Interviewer: The target is a bacterial DUF4926 domain-containing protein: MAAYRELDTVVLRHDIPAAGLKVGDLGAVVHVYAPEAVEVEFVTASGRTQALLTLPVGDVRPVRDNDLLAVRSTAPVQGAA

The starting antibody Fv, numbered sequentially along each chain, is: VH: EVQLLESGGDLIQPGGSLRLSCAASGVTISSNNMSWVRQAPGKGLEWVSIIYAGGSTAYADSVKGRFTISRDNSKNTLYLQMHSLRAEDTAVYYCARIDKTGGLDVWGKGTTVTVSS VL: DIVMTQSPSFLSASVGDRVTITCRASQGIYNFLAWYQQKPGKAPKLLIQAASSLQSGVPSRFSGSGSGTEFTLTISSLQPEDFATYYCQQDYNAQRTFGQGTKVEIK

Co-folded model of the target and the binder:
């Protein structure tokens, strides 16, 4: 039941294979849409946009104090927008 | 009342450059997500670009690297800078506002770009 | 890019008919889909967003449904002012692609 704002960091709660994303991937909120959607940018470590998607708020969660970050390399995204 | 008015469409040769403008009234460009959409003669709608209120941008693959969306907040005006124009860029170009639920709820009347030798 | 495919591309109907237009997405887009109406020489008009939410001022004879990959726009009793071209658009991915359009003509 999180209220999101632009620039919040969020954590993906399920895989999105079409975009090369997996549960646990971090994204930044770029916009909040009524009633309960967030637009999220997922960026590689070098700053390239991996995906920019509108998701139901239930598909993300806020970062938590006990989250430990790890590096995951992606495969190239094929056929994705 | 929110109104959007495009200008800058012209006849231009392939390889040329052109800048389209969209003057807004009744809405602050910098506080809204804004988009360009085009329509080739007799064809359907094609999304071109978005600029978010926060400044992030995205482009259709067909124009990426050639077109730049921008805004001038002091003039309350949205721009589309186009380079390396091709015949397939011939279209009516609309600017539009993205509302709080994601739809394009306000449209301009369009400006016509013709790319022809 | 997410490909949006409308069916049919052309539709002939009489005033009073029930009209159904479908839009299929090449991948799941939840309910992030909008419908637009466009009359010749005019800019498009937003009818429905979030698959089923009717815009203010749009007649209640218009309705939308669907989620995931398949969506429908329904006009329950076609009126003379409804002869136009209709487009769907996904707004799930920032590459906010449109369907190819469905032209509704007088039979």
């Amino acid at each position: 039941m999180a209220a999101y704002r632009e620039l919040d960091t969020v954590v993906l709660r399920h895989d999105i294979p079409a975009a090369g994303l997996k549960v646990g991937d971090l994204g930044a909120v770029v916009h909040v849409y009524a009633p309960e959607a967030v637009e999220v940018e997922f960026v590689t470590a070098s700053g390239r946009t991996q995906a920019l998607l509108t998701l139901p708020v239930g598909d993300v969660r806020p970062v938590r104090d006990n989250d430990l970050l790890a590096v995951r390399s992606t495969a190239p995204v094929q056929g994705a927008a | 009342e929110v109104q959007l008015l495009e200008s800058g469409g012209d006849l231009i040769q392939p390889g040329g450059s052109l800048r389209l403008s969209c003057a807004a009234s009744g809405v602050t460009i910098s506080s809204n997500n804004m988009s360009w959409v085009r329509q080739a003669p007799g064809k359907g709608l094609e999304w071109v670009s978005i600029i978010y209120a926060g400044g992030s941008t995205a482009y259709a693959d067909s124009v990426k690297g050639r077109f730049t969306i921008s805004r001038d907040n002091s003039k309350n005006t949205l721009y589309l800078q186009m380079h390396s124009l091709r015949a397939e860029d011939t279209a009516v170009y609309y600017c539009a506002r993205i509302d709080k639920t994601g739809g394009l709820d306000v449209w301009g009347k369009g400006t016509t770009v013709t790319v022809s030798s | 890019d997410i490909v949006m495919t409308q069916s049919p591309s052309f539709l002939s109907a009489s005033v009073g008919d029930r009209v159904t237009i479908t839009c299929r997405a090449s991948q799941g887009i939840y309910n992030f889909l909008a419908w637009y109406q466009q009359k010749p020489g005019k800019a498009p008009k937003l009818l429905i967003q979030a698959a089923s939410s009717l815009q203010s001022g749009v007649p209640s004879r218009f309705s939308g449904s669907g989620s995931g990959t398949e969506f429908t726009l329904t006009i329950s009793s076609l009126q003379p002012e409804d002869f136009a071209t209709y487009y769907c658009q996904q707004d799930y991915n920032a590459q906010r692609t449109f369907g190819q359009g469905t032209k509704v003509e007088i039979k």

Designer: Every structure here is a computed model, and every binding outcome is a prediction drawn from those models.

Interviewer: The first candidate is VH G102->D, in CDR-H3. What happens?

Designer: The glycine only grazes target Y33. The change is predicted to be severely damaging, and no reliable binding pose emerges. There may be no room for a charged side chain, or the loop may need glycine's flexibility.

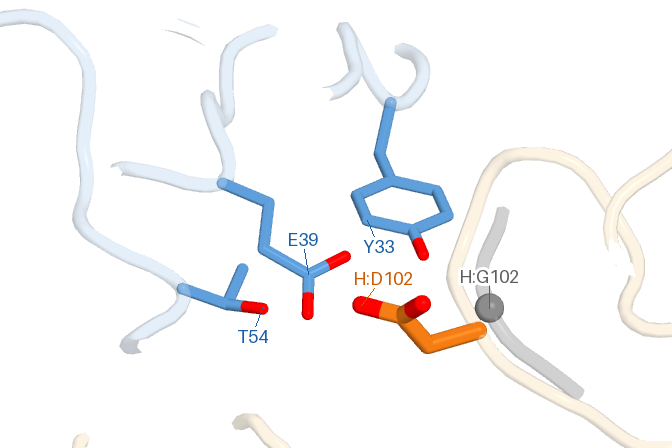
VH G102->D is laid onto the earlier pose near target Y33, E39 and T54, with the old side chain gray, the new one orange and target residues blue. Only one of the repeated predictions is pictured each time, with dashes for its possible hydrogen bonds; the discussion ignores those that don't recur across predictions.

Interviewer: What about VL Y30->A, in CDR-L1?

Designer: The tyrosine rests against target P56 and hydrogen-bonds to H14 and D59. Alanine comes out far behind in the prediction, with no dependable pose. It removes both ring and hydroxyl, so either loss could be responsible.

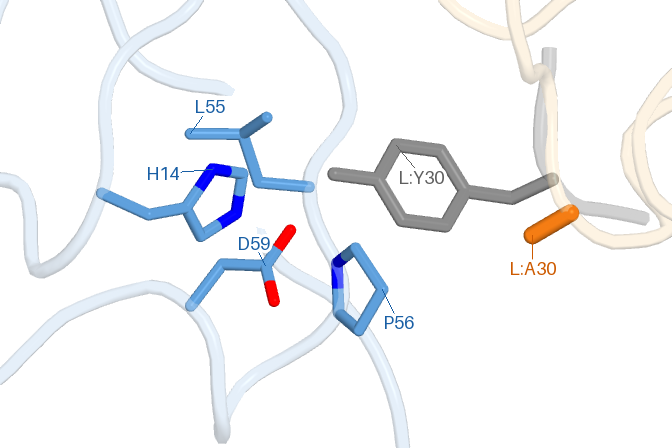
VL Y30->A is shown with target H14, L55, P56 and D59.

Interviewer: And VL F32->L, in the same loop?

Designer: The phenylalanine lies against target A37, T54, L55 and P56. Leucine is expected to reduce affinity, and the model cannot place the complex with confidence. A branched side chain probably covers this patch less well than a flat ring.

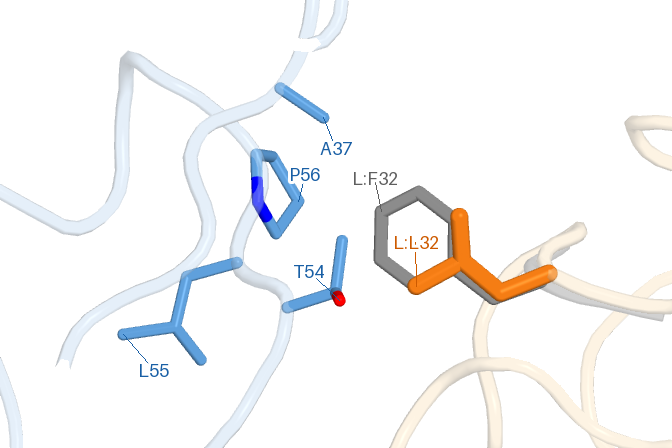
VL F32->L appears beside target A37, T54, L55 and P56.

Interviewer: How does VH T101->L + VL Y92->L fare?

Designer: VH T101 sits against target A34. VL Y92, in CDR-L3, contacts target L53 and T54 and makes a backbone-to-backbone hydrogen bond with T54. The pair is strongly disfavored by the calculation. The pose is uncertain, and neither change can be blamed individually.

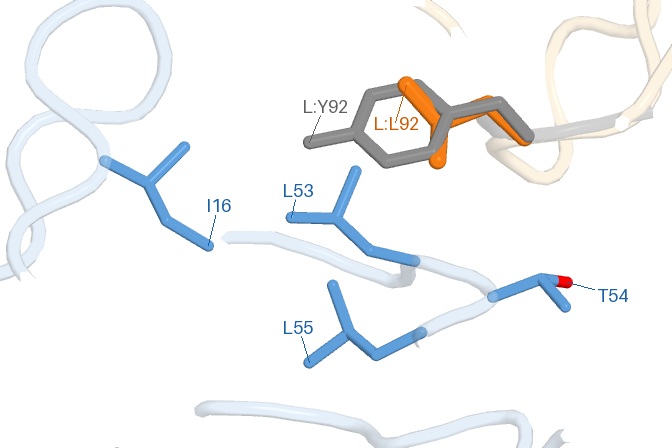
VL Y92->L is laid onto the earlier pose near target I16, L53, T54 and L55.

Interviewer: What does VL R96->Y do?

Designer: This CDR-L3 arginine forms a salt bridge with target E39 and a hydrogen bond with Y33. The candidate is expected to be a much weaker binder and has no convincing pose. Tyrosine cannot supply a positive charge, which likely leaves E39 poorly compensated.

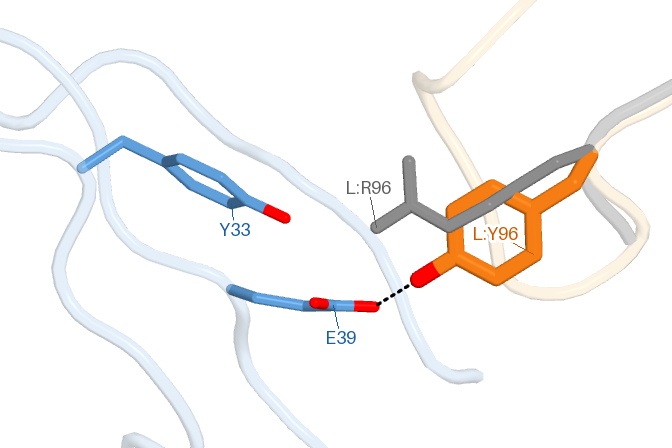
VL R96->Y is shown with target Y33 and E39.

Interviewer: What about VH A53->P, in CDR-H2?

Designer: The alanine has no consistent contact with the target. Proline is predicted to be advantageous, and this candidate becomes the current lead. It just brushes target E6, while VH S56 gains a hydrogen bond to target E41. Proline restricts the backbone, so it may hold the loop in a useful shape.

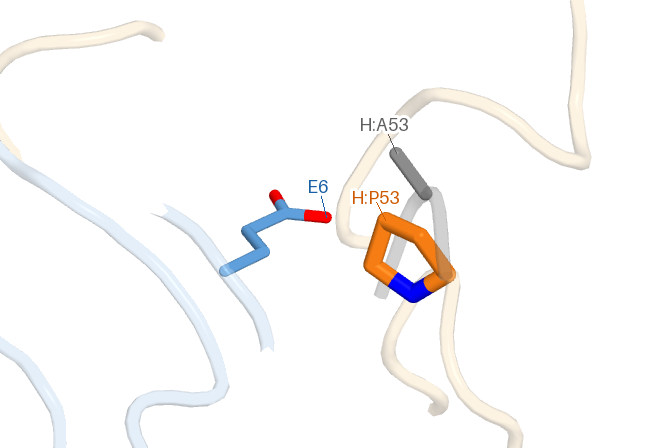
VH A53->P appears near target E6.

Interviewer: On that lead, what comes of VL Y92->F?

Designer: The tyrosine lies against target L53 and T54, with its backbone bonded to T54. Phenylalanine comes out behind in the prediction. The backbone bond and L53 contact survive, but packing against T54 goes, and neighboring VL N93 loses its contact with L53. The hydroxyl may help seat the loop, though it has no evident bond to the target.

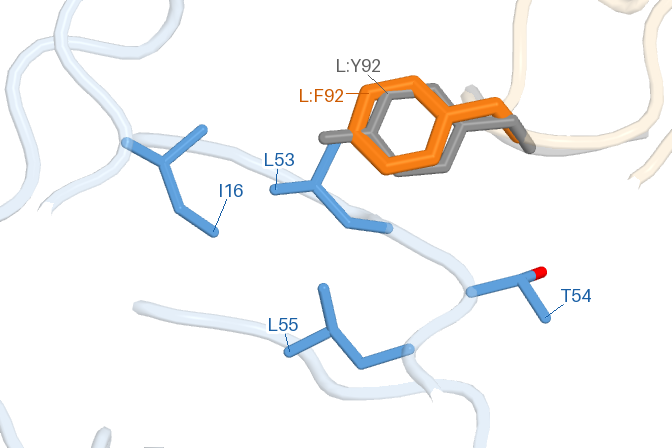
VL Y92->F is shown with target I16, L53, T54 and L55.

Interviewer: And the same change at VL Y30->F?

Designer: In the current lead, this tyrosine contacts target P56 and hydrogen-bonds to D59. The change is predicted to be tolerated, with about the same result, so the lead stays. The ring still meets P56, while the D59 bond disappears, as does a backbone bond between VH K100 and target A34. Taken with the alanine result, this suggests the ring matters more than the hydroxyl.

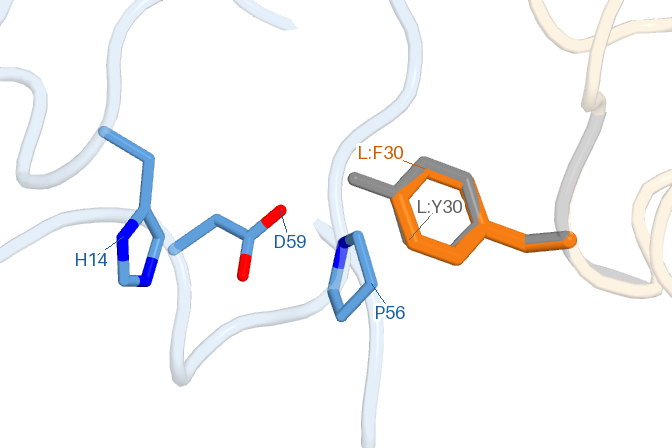
VL Y30->F appears beside target H14, P56 and D59.

Interviewer: What happens with VL F32->A?

Designer: That ring spans target A37 and the stretch from T54 to P56. Alanine is expected to reduce affinity sharply, and no trustworthy pose remains. A methyl group presumably leaves most of the patch uncovered.

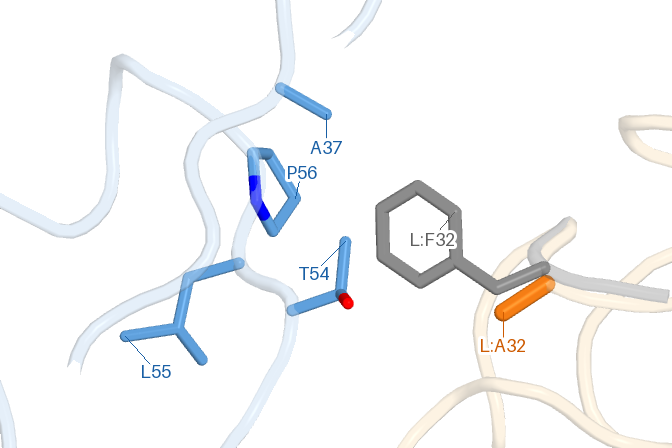
VL F32->A is laid onto the earlier pose near target A37, T54, L55 and P56.

Interviewer: How about VL Y30->I?

Designer: The starting point is again tyrosine against target P56, bonded to D59. The calculation heavily disfavors isoleucine and finds no settled pose. Since phenylalanine is tolerated, hydrophobicity alone seems insufficient. Aromatic faces stack well against proline, which may be what this position needs.

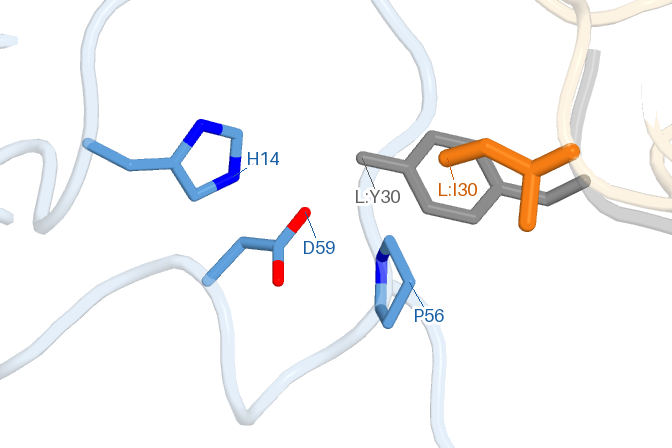
VL Y30->I is shown with target H14, P56 and D59.

Interviewer: What does VL N93->D bring?

Designer: This CDR-L3 asparagine rests against target L53. Aspartate is expected to enhance affinity, and it joins VH P53 in the current lead. It keeps the same L53 contact, so the contacts do not explain the gain. The shape is nearly unchanged, which points tentatively to charge or loop conformation.

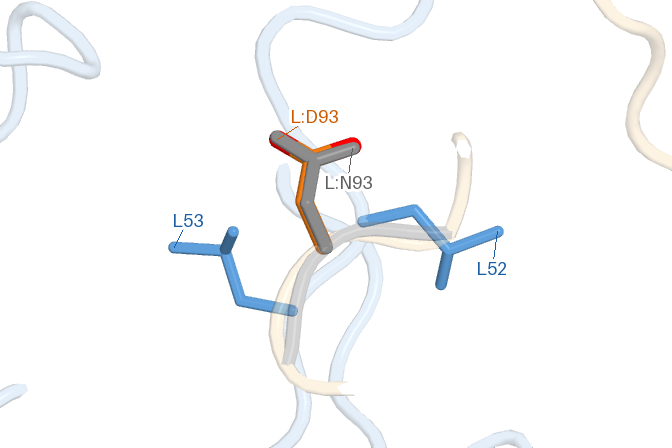
VL N93->D appears beside target L52 and L53.

Interviewer: And VL F32->M?

Designer: The phenylalanine still covers target A37, T54, L55 and P56. Methionine comes out well behind in the prediction. It reaches T54, L55 and P56 but misses A37. Together with leucine and alanine, it suggests that this surface needs the breadth and rigidity of a ring.

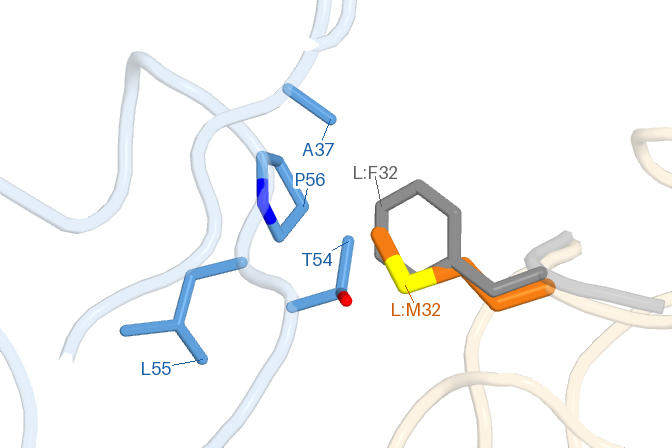
VL F32->M is shown with target A37, T54, L55 and P56.

Interviewer: What about VL R96->K?

Designer: Arginine engages both target E39 and Y33. The lysine candidate is expected to be a weaker binder. It keeps the salt bridge to E39 but loses the hydrogen bond to Y33. It suffers less than the tyrosine candidate did, so charge probably provides part of the benefit, with arginine's broad guanidinium group needed to serve both partners.

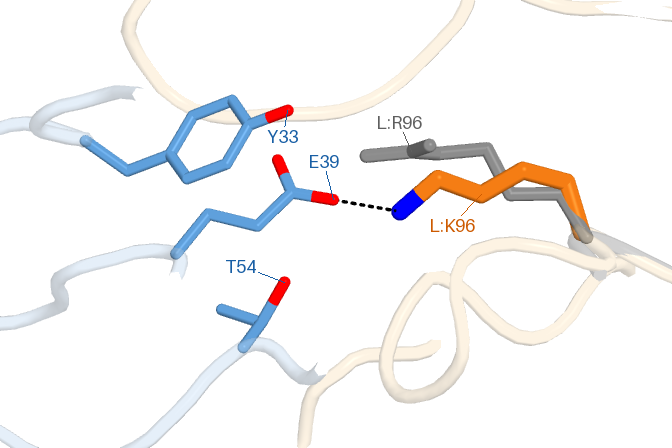
VL R96->K appears near target Y33, E39 and T54.

Interviewer: How does VH A58->K + VH T101->Y turn out?

Designer: VH A58, in CDR-H2, lightly touches target L52, and VH T101 now only skims target Y33 and A34. The combination is predicted to be very damaging, with no reliable pose. Both changes add bulk, so crowding is plausible. Both pairs that enlarge VH T101 fare badly, but neither isolates that position.

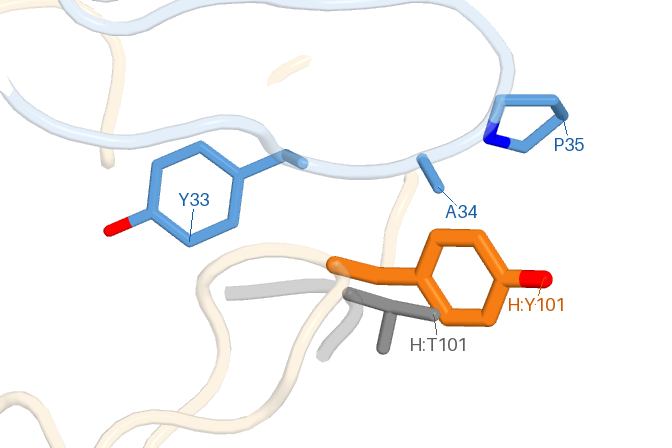
VH T101->Y is shown with target Y33, A34 and P35.

Interviewer: What comes of VL D93->V?

Designer: The aspartate sits against target L53. Valine is disfavored by the calculation and makes only glancing contact with L52 and L53. Nearby leucines evidently do not guarantee a gain from a hydrophobic residue. Valine's branching close to the backbone may suit this loop poorly, and the charge is gone too.

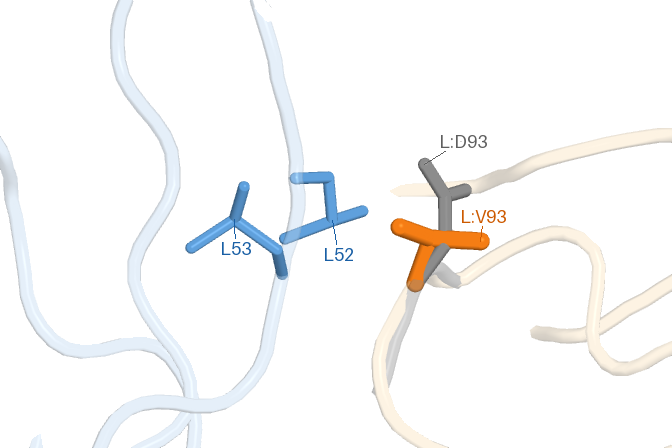
VL D93->V appears beside target L52 and L53.

Interviewer: And VH P53->Y?

Designer: In the current lead, the proline rests against target H31. Tyrosine is expected to reduce affinity. Yet it contacts both H31 and E6 and hydrogen-bonds to E6, while VL Y30 gains packing against target D59. Those additions do not explain the decline. Losing proline's backbone restraint may cost more than they return.

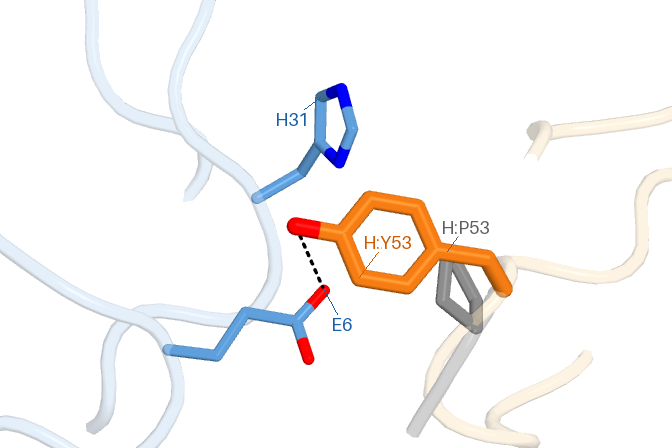
VH P53->Y is shown with target E6 and H31.

Interviewer: What happens with VH D99->N + VL D91->N?

Designer: VH D99, in CDR-H3, grazes target Y33, and VL D91, in CDR-L3, hydrogen-bonds to target T54 through the backbone. The pair comes out ahead in the prediction and becomes the current lead. Both asparagines keep those same contacts. Removing negative charge may ease repulsion from acidic target residues such as E39, but that is an inference, and the credit cannot be divided between the changes.

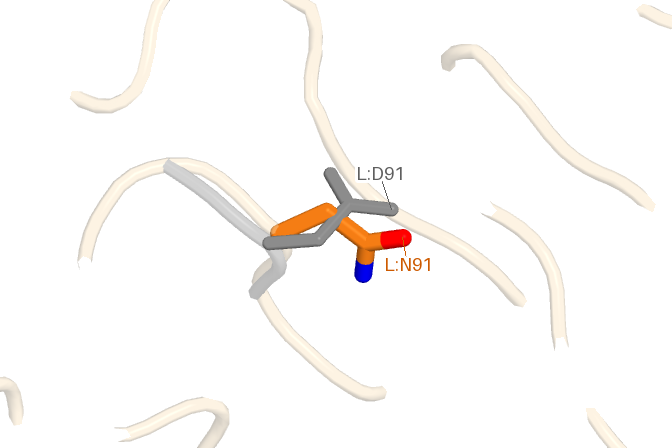
VL D91->N is shown with no target residue close enough to be drawn.

Interviewer: Which design is best overall?

Designer: That one, carrying VH A53->P + VH D99->N + VL D91->N + VL N93->D. It is expected to be a much stronger binder than the start, and its interface is modeled with confidence. Its sequence is: VH: EVQLLESGGDLIQPGGSLRLSCAASGVTISSNNMSWVRQAPGKGLEWVSIIYPGGSTAYADSVKGRFTISRDNSKNTLYLQMHSLRAEDTAVYYCARINKTGGLDVWGKGTTVTVSS VL: DIVMTQSPSFLSASVGDRVTITCRASQGIYNFLAWYQQKPGKAPKLLIQAASSLQSGVPSRFSGSGSGTEFTLTISSLQPEDFATYYCQQNYDAQRTFGQGTKVEIK

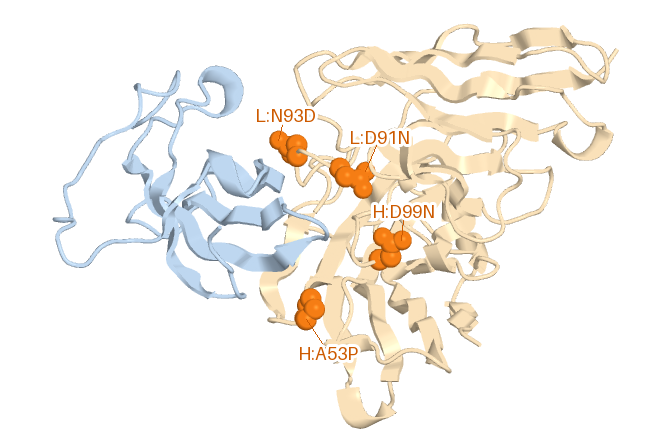
The whole final complex is shown with the target pale blue, the binder pale orange and the side chains that differ from the start as orange spheres.

Interviewer: So what does this target want from a binder?

Designer: The predictions favor aromatic rings around target P56: phenylalanine at VL 32, reaching across to A37, and tyrosine or phenylalanine at VL 30. They favor arginine at VL 96, engaging target E39 and Y33 together. Along the target strand from L52 to T54, VL N91, Y92 and A94 make hydrogen bonds through the backbone, with tyrosine preferred at VL 92 and aspartate at VL 93.

On the VH side, proline is favored at 53, beside target H31. VH N33 bonds to target H31 and Y33, VH Y52 covers target V30, H31 and L52 while bonding to E39, and VH K100 makes a backbone bond with target A34. Those three are never varied, so their value is inferred from contacts alone. Asparagines at VH 99 and VL 91 are favored as a pair.

The predictions argue against aliphatic replacements for the CDR-L1 rings, giving up VL R96, aspartate at VH 102 and, less certainly, added bulk at VH 101. Overall, they favor keeping the rings and the arginine in place while adjusting loop shape and charge around them.